Student: Which surface of the bacterial very short patch repair endonuclease does this nanobody cover?

The target sequence is: MDVHDKKTRSFNMSQIKSSGTKPEKTVRSLCHKLGLRFRLNRTIHGTKPDLVLVSRKLAVFVHGCFWHSHNCKFGNVYPKTNAIFWAEKRQRTLERDFQNIKNLEENSWSALVIWECDLKDLDKTQKIILDKISTLF

The starting nanobody is: QVQLQESGGGLVQAGGSLRLSCAASGSISSARQVGWYRQAPGKQREFVAISAGDIAASAGSVKGRFTISRDNAKNTVYLQMNSLEPEDTAVYYCNVIIRSQIYWGQGTQVTVSA

The two are predicted to dock like this:
């Protein structure tokens, strides 16, 4: 395992939090700044998005890159300690992610995934949100 | 769209060996993770072995007996199974993870007789 202790500890601490974390708050603030109306704490066709744009039938998920196996430097980390535990949990998360998108799309809802690593660039993240919304008309 | 097909299963006596193969329809050189799972009748699918980066690990129940490997040039993942026991009887599935997508094979039956 070639992961810096500081980076591993910081990454692990951010993955302990389940909701109301800084990444989710950042996306909420950005949506609010953009004048988008959203709801929290909604279950949509068996999925639990981090926020929902109801009028646009858009479910937004803020994904931690490690837990959701994003193809980036944060998601390409493979802890040697308890390797099978981490691999099994991350794989189960991918299966749930796939099923969530399938459930939404089968019911005429759209999904948008926002990766935590992209939140460092708020202008890019804003463009991602607006581009997605423009495809829903 | 990667399709996976397992082969090499069958009937073997306890103490015997089998080598499972998992052929991919496309390149697996970019796969961040390859793995083997198994499911016995009436039981949940369980993790058998994983290869990711320079790490290879096996479940405790098969440690020292089963070894995962892969050949990127042949787009194939392998599971070498030694010292087989009747409790290893299951349908064995391979998977690969590419760009946050998981692909599963259809499974191959392994039956270990006493």
């Amino acid at each position: 395992m070639d992961v810096h202790d500081k980076k591993t500890r910081s990454f692990n601490m951010s993955q302990i939090k389940s909701s109301g974390t800084k990444p989710e708050k950042t996306v909420r603030s950005l949506c609010h700044k953009l004048g988008l109306r959203f709801r929290l704490n909604r279950t949509i066709h068996g999925t639990k998005p981090d926020l929902v744009l109801v009028s646009r039938k858009l479910a937004v998920f803020v994904h931690g890159c490690f837990w959701h196996s994003h193809n980036c430097k944060f998601g390409n980390v493979y802890p040697k300690t308890n390797a099978i535990f981490w691999a099994e949990k991350r794989q189960r998360t991918l299966e749930r992610d796939f099923q969530n998108i399938k459930n939404l799309e089968e019911n005429s809802w759209s999904a948008l995934v926002i990766w935590e690593c992209d939140l460092k660039d708020l202008d890019k993240t804003q463009k991602i949100i607006l581009d997605k919304i423009s495809t829903l008309f | 769209q990667v399709q996976l097909q397992e082969s090499g299963g069958g009937l073997v006596q306890a103490g015997g060996s089998l080598r499972l193969s998992c052929a991919a329809s496309g390149s697996i050189s970019s796969a961040r993770q390859v793995g083997w799972y198994r499911q016995a009748p009436g039981k949940q699918r369980e993790f058998v072995a994983i290869s990711a980066g320079d790490i290879a690990a096996s479940a405790g129940s098969v440690k020292g007996r089963f070894t995962i490997s892969r050949d990127n040039a042949k787009n194939t993942v392998y599971l070498q199974m030694n010292s087989l026991e009747p409790e290893d009887t299951a349908v064995y599935y391979c998977n690969v993870i590419i760009r946050s997508q998981i692909y599963w094979g259809q499974g191959t039956q392994v039956t270990v007789s006493a």

Tutor: It covers a target helix running through Ala83 to Phe98, plus neighbouring loop residues between His68 and Lys80. Numbering is sequential along each chain, without an antibody scheme. Nothing here is measured; all structures and effects on binding are computed predictions.

Student: What happens with the replacements Ile97Val and Ser100Ala in the binder's CDR3?

Tutor: Predicted binding is weaker than for the starting design, which remains the template, meaning the best design so far. There, Ile97 rests against target Leu94, and Ser100 hydrogen-bonds to the backbone of target Ser69. Trimming a methyl and a hydroxyl could undermine both contacts, but the mutant cannot be placed reliably on the target.

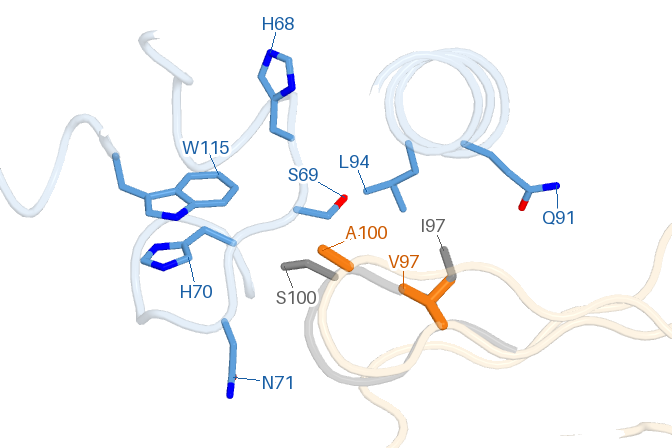
Ile97Val and Ser100Ala near target Ser69 and Leu94, with old side chains gray, new ones orange and target residues blue. Dashes in these pictures mark polar contacts in a single prediction; the discussion ignores those that don't recur across predictions.

Student: What about Arg32Asn in CDR1?

Tutor: Predicted binding is essentially unchanged, so the template stays. Arginine hydrogen-bonds along the target loop at Ser69, His70, Gly75, Asn76 and Tyr78, but lies near the target's positive Arg90. Asparagine bonds only to Asn76 and Tyr78. Relief from repulsion may offset its shorter reach.

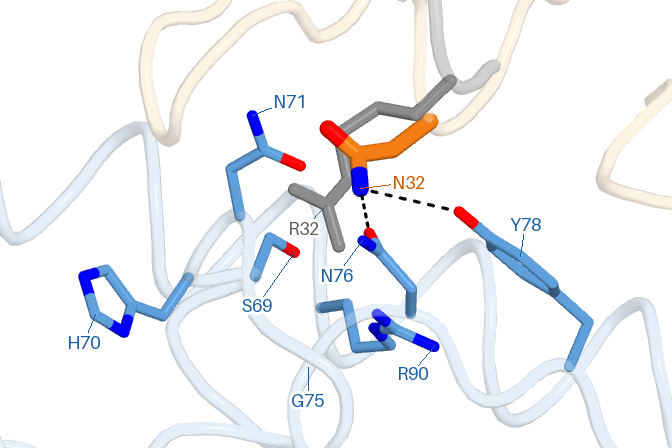
Arg32Asn with target Asn76, Tyr78 and Arg90.

Student: And its neighbours, with Gln33Asn and Val34Met?

Tutor: Predicted affinity decreases. In the template, Gln33 only grazes target Ala87 and Gln91, and Val34 makes no lasting contact. The mutant's position on the target is uncertain, so the contacts offer no explanation.

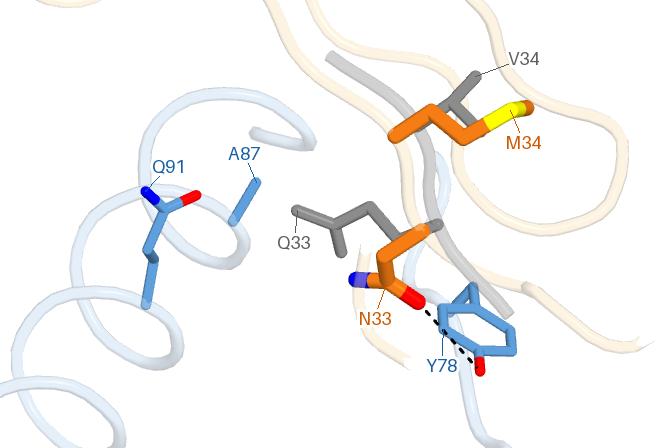
Gln33Asn and Val34Met with target Tyr78, Ala87 and Gln91.

Student: How do Arg99Asn and Gln101Arg fare in CDR3?

Tutor: The modelled interface improves, and this mutant becomes the template. Asn99 hydrogen-bonds to target Asn71, which the old arginine merely brushes. Arg101 lies against target Phe98, whereas glutamine has no steady partner. Arginine's flat, charged end suits an aromatic ring, although either replacement could supply the gain.

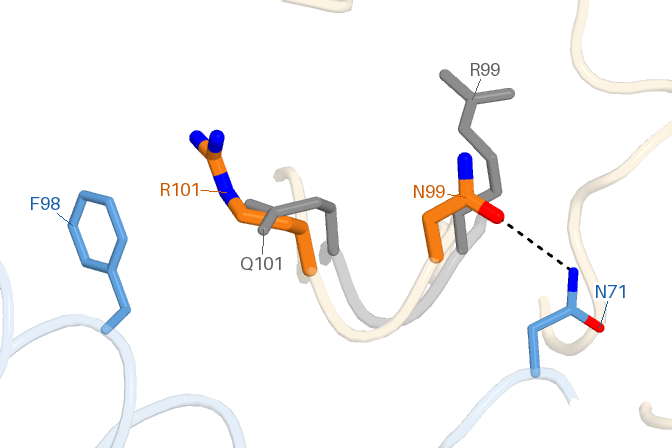
Arg99Asn and Gln101Arg with target Asn71 and Phe98.

Student: What does Arg101Trp do?

Tutor: It is predicted to be harmful. Both side chains lean on target Phe98, so the contacts alone don't explain it. Perhaps arginine's charge or flexibility suits that spot better than a rigid double ring.

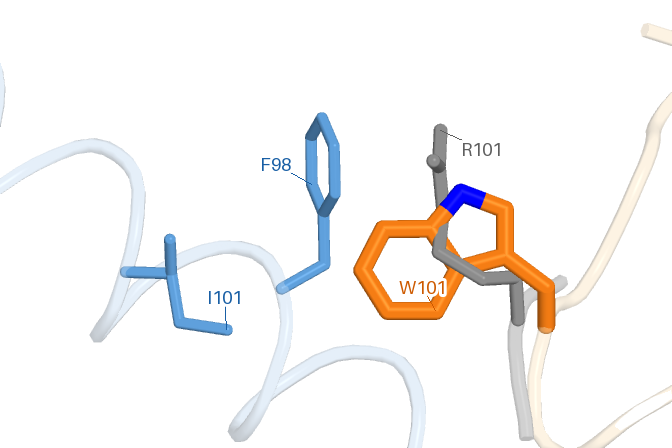
Binder replacement Arg101Trp with the target's Phe98 and Ile101.

Student: Suppose Ser29Ala and Arg32Asn in CDR1 come with Ser58Tyr in CDR2?

Tutor: Predicted affinity increases, and all three enter the template. Asn32 keeps a hydrogen bond to target Asn76 without putting positive charge beside target Arg90, and binder Gln33 settles against target Ala87. Position 29 has no stable contact either way, and both residues at 58 just skim target Ile84. Since Arg32Asn alone is neutral in the starting design, it cannot simply take the credit.

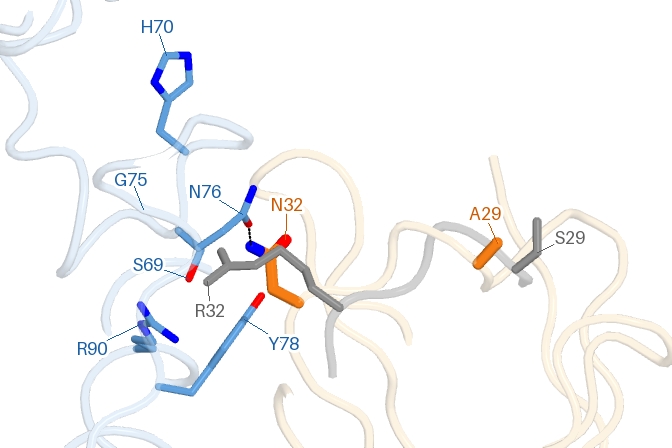
Arg32Asn and Ser29Ala with target Asn76, Tyr78 and Arg90.

Student: What follows from Ala57Asp in CDR2?

Tutor: Predicted binding is reduced. Either residue sits against target Ile84, but a carboxylate probably pays a price for shedding water beside that hydrocarbon. Elsewhere, the binder's framework Trp104 loses its hydrogen bond to target Glu95.

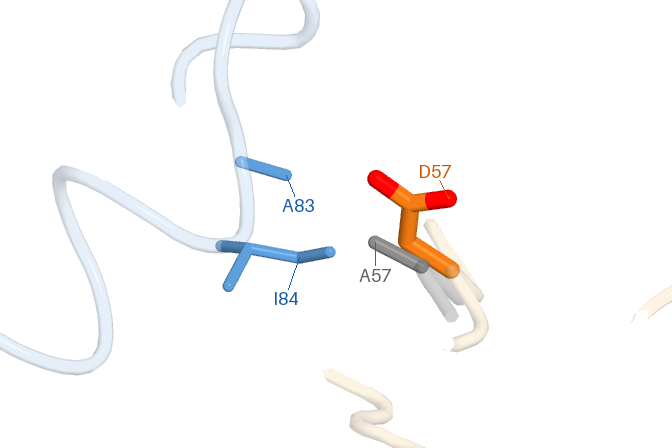
Ala57Asp with target Ala83 and Ile84.

Student: How about Asn32Thr, Asn99Tyr and Ser100Pro together?

Tutor: The modelled interface deteriorates. Tyr99 reaches much more of the target than asparagine, including His68, Leu94 and Trp115. However, Thr32 gives up the bond to target Asn76, and proline, which cannot donate hydrogen bonds, loses serine's bonds to the target backbone at His68 and Ser69. The extra packing apparently fails to repay such polar losses.

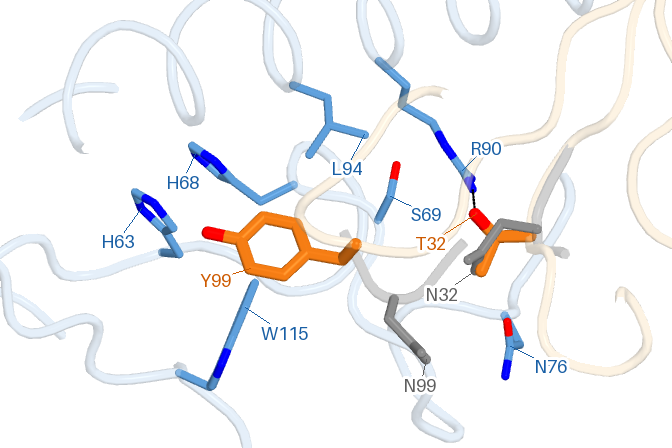
Asn32Thr and Asn99Tyr with target His68, Asn76, Leu94 and Trp115.

Student: And Gly53Thr in CDR2?

Tutor: This mutant has weaker predicted binding. Threonine presses on target Tyr78, which glycine hardly reaches, but binder Gln33 loses its packing against target Ala87. A branched side chain may shift a loop that relies on glycine's flexibility.

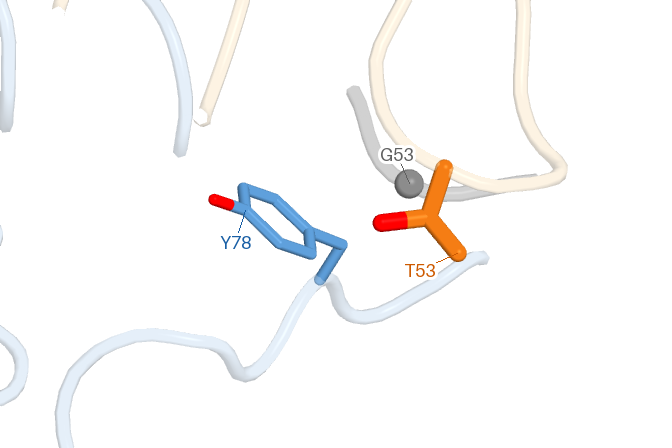
Gly53Thr with target Tyr78.

Student: What is the effect of Ile55Leu in the same loop?

Tutor: Predicted affinity decreases. Isoleucine nestles against target Lys80 and Trp86, while leucine meets target Ala83 instead. The two are equally large and similarly hydrophobic, so the position of the branch probably matters.

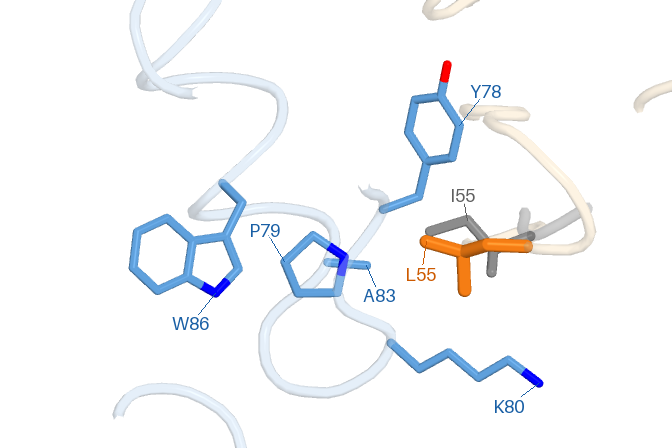
Ile55Leu with target Lys80, Ala83 and Trp86.

Student: What if Ala29Ser, Asn32Arg and Arg101Gln restore three starting residues?

Tutor: The combination is predicted to be harmful. Gln101 loses arginine's contact with target Phe98 and only brushes target Leu94. Arg32 lies against target Asn76 and Tyr78 without asparagine's hydrogen bond, and position 29 still has no steady partner. Either loss could contribute.

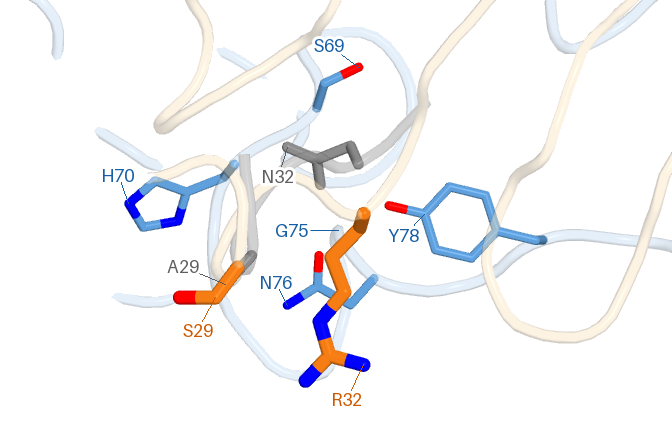
Asn32Arg and Ala29Ser with target Asn76 and Tyr78.

Student: How does a mutant with Ile50Phe, Gly53Ala and Ser100Tyr compare?

Tutor: Its predicted binding is reduced. Phe50 adds target Ala83 to the existing Ala87 contact, and Ala53 rests on target Tyr78. Tyr100 still meets target Trp115, but trades serine's backbone hydrogen bonds for packing against target His70. Binder Gln33 also loses its Ala87 contact, as with Gly53Thr. These losses may outweigh the added surface, though no replacement is isolated.

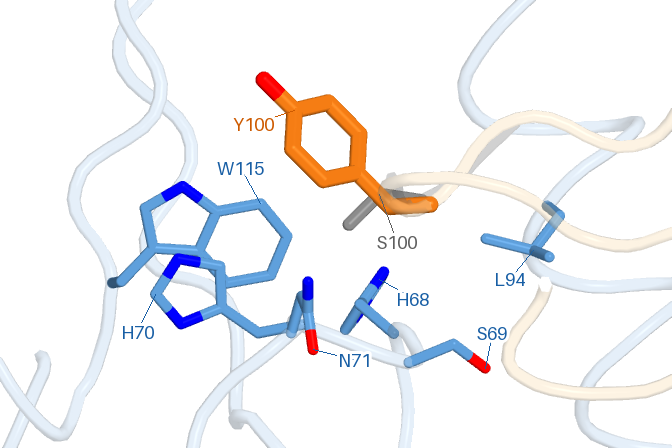
Ser100Tyr with target His68, Ser69, His70 and Trp115.

Student: What about Ile97Met in CDR3?

Tutor: The modelled interface deteriorates. Methionine keeps isoleucine's contact with target Leu94 and adds target Gln91, so the contacts don't account for the result. One possibility is the cost of ordering a more flexible side chain.

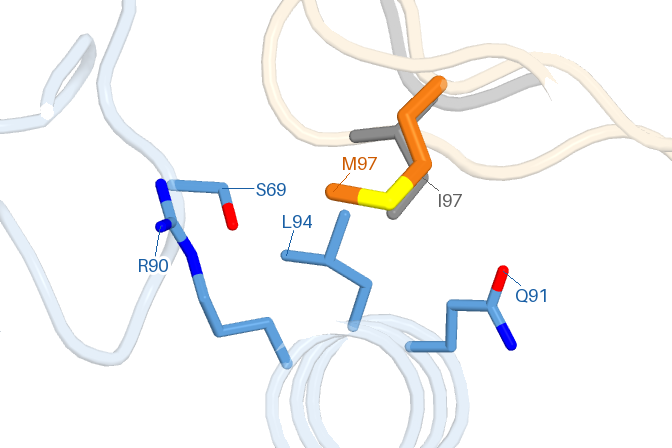
Ile97Met with target Gln91 and Leu94.

Student: And Asn32Arg paired with Tyr58Ser?

Tutor: Predicted binding is weaker. Arg32 retains a hydrogen bond to target Asn76 and adds one to the backbone of target Gly75, but again approaches target Arg90. Binder Ser100 loses its bond to target His68, while position 58 stays at the fringe of target Ile84. Repulsion is a plausible contributor, but losing the tyrosine may matter too.

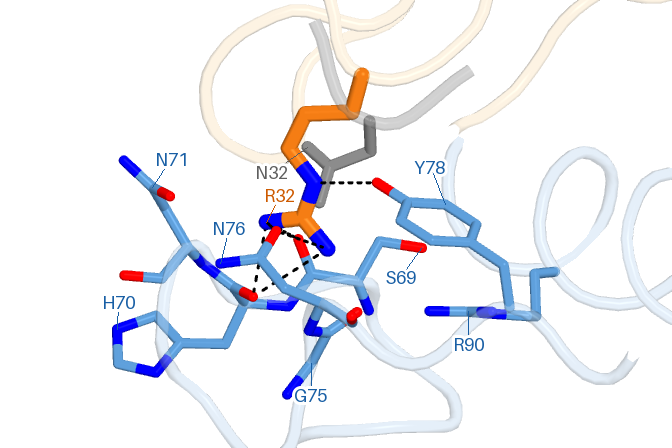
Asn32Arg with target Gly75, Asn76 and Arg90.

Student: What comes of Val34Leu in CDR1?

Tutor: Predicted binding is improved, and Leu34 joins the template. Neither residue makes sustained contact with the target, yet binder Ile55 gains packing against target Tyr78, and binder Ile97 against target Gln91. The effect seems indirect, perhaps through internal packing that adjusts the loops.

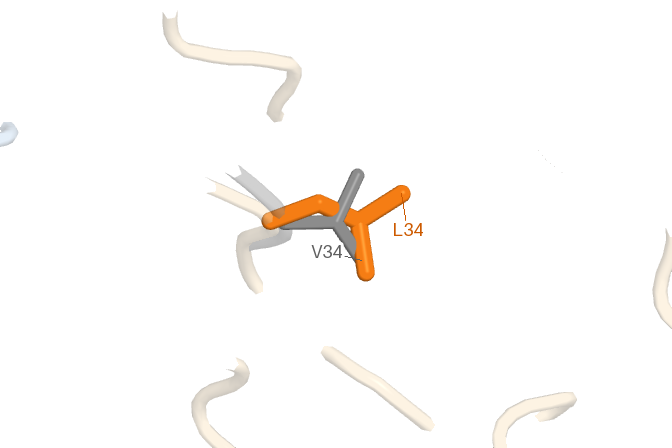
Val34Leu, with no target residue close enough to be drawn.

Student: How do Gly53Tyr, Arg101Ile and Ile102Leu behave together?

Tutor: Predicted affinity decreases sharply. Tyr53 gains a hydrogen bond to target Asn76, and Leu102 keeps isoleucine's contacts with target Gln91, Leu94 and Glu95. But Ile101 lets go of target Phe98, and binder Asn32, Ala52 and Trp104 lose interactions with target Tyr78, Trp86 and Glu95, respectively. Such scattered losses suggest a broadly disturbed fit.

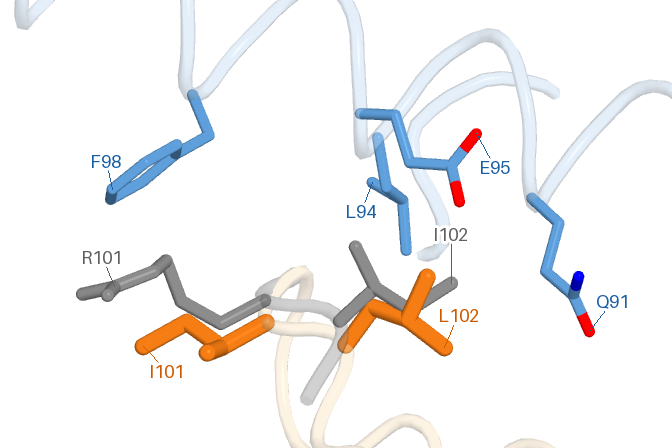
Ile102Leu and Arg101Ile with target Gln91, Leu94, Glu95 and Phe98.

Student: What happens with Ile55Arg?

Tutor: Predicted binding is far weaker. Isoleucine lies against target Tyr78 and Lys80. Arginine keeps only Lys80 and brings a positive charge close to it, while binder Arg101 loses target Phe98. Repulsion likely compounds the shape preference suggested by leucine.

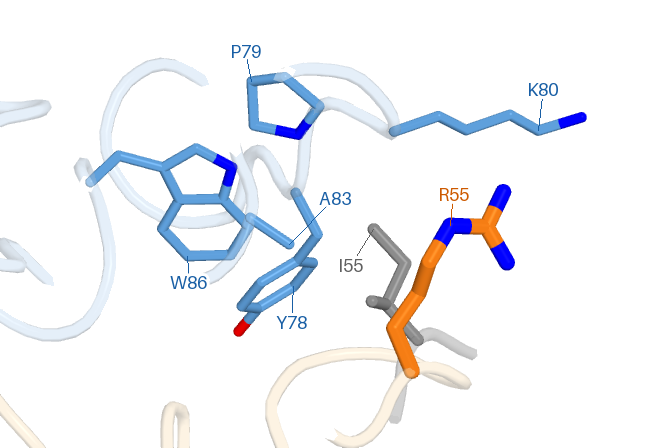
Ile55Arg with target Tyr78 and Lys80.

Student: Which design is best overall?

Tutor: The template carrying Ser29Ala, Arg32Asn, Val34Leu, Ser58Tyr, Arg99Asn and Gln101Arg. Its predicted binding is far stronger than the starting design's, and its interface is modelled with confidence.

Its sequence is: QVQLQESGGGLVQAGGSLRLSCAASGSIASANQLGWYRQAPGKQREFVAISAGDIAAYAGSVKGRFTISRDNAKNTVYLQMNSLEPEDTAVYYCNVIINSRIYWGQGTQVTVSA

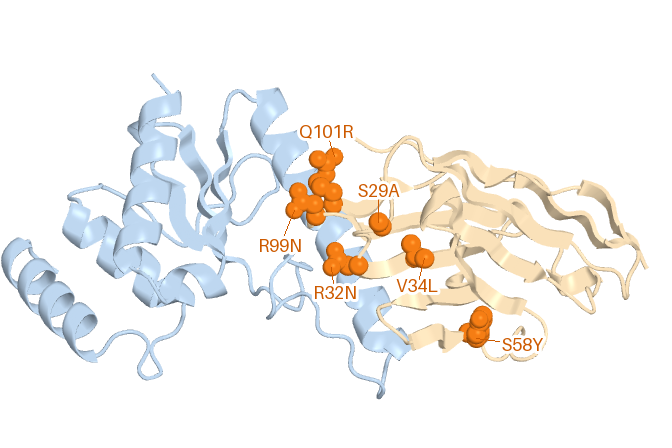
The final complex, with the target pale blue, the binder pale orange and side chains that differ from the start as orange spheres.

Student: So what does this target want from a binder?

Tutor: Along the target helix, the predictions favor hydrophobic packing: binder Phe47 and Ala57 on Ile84, Ile50 on Ala87, and Ile97 and Ile102 on Gln91 and Leu94. Hydrogen bonds accompany it, from binder Tyr37 and Asn95 to target Gln91, and from Trp104 to target Glu95. Arginine at binder position 101 is the preferred partner tried for target Phe98.

At the target loops, they favor small polar side chains, with binder Asn32 bonding to Asn76 and Tyr78, and Ser100 to the Ser69 backbone, though the evidence comes mostly from combined replacements. They also favor isoleucine at binder position 55, glycine at 53 and leucine behind the interface at 34.

They argue against positive charge beside target Lys80, negative charge against target Ile84, and larger side chains that gain contact at the expense of existing hydrogen bonds.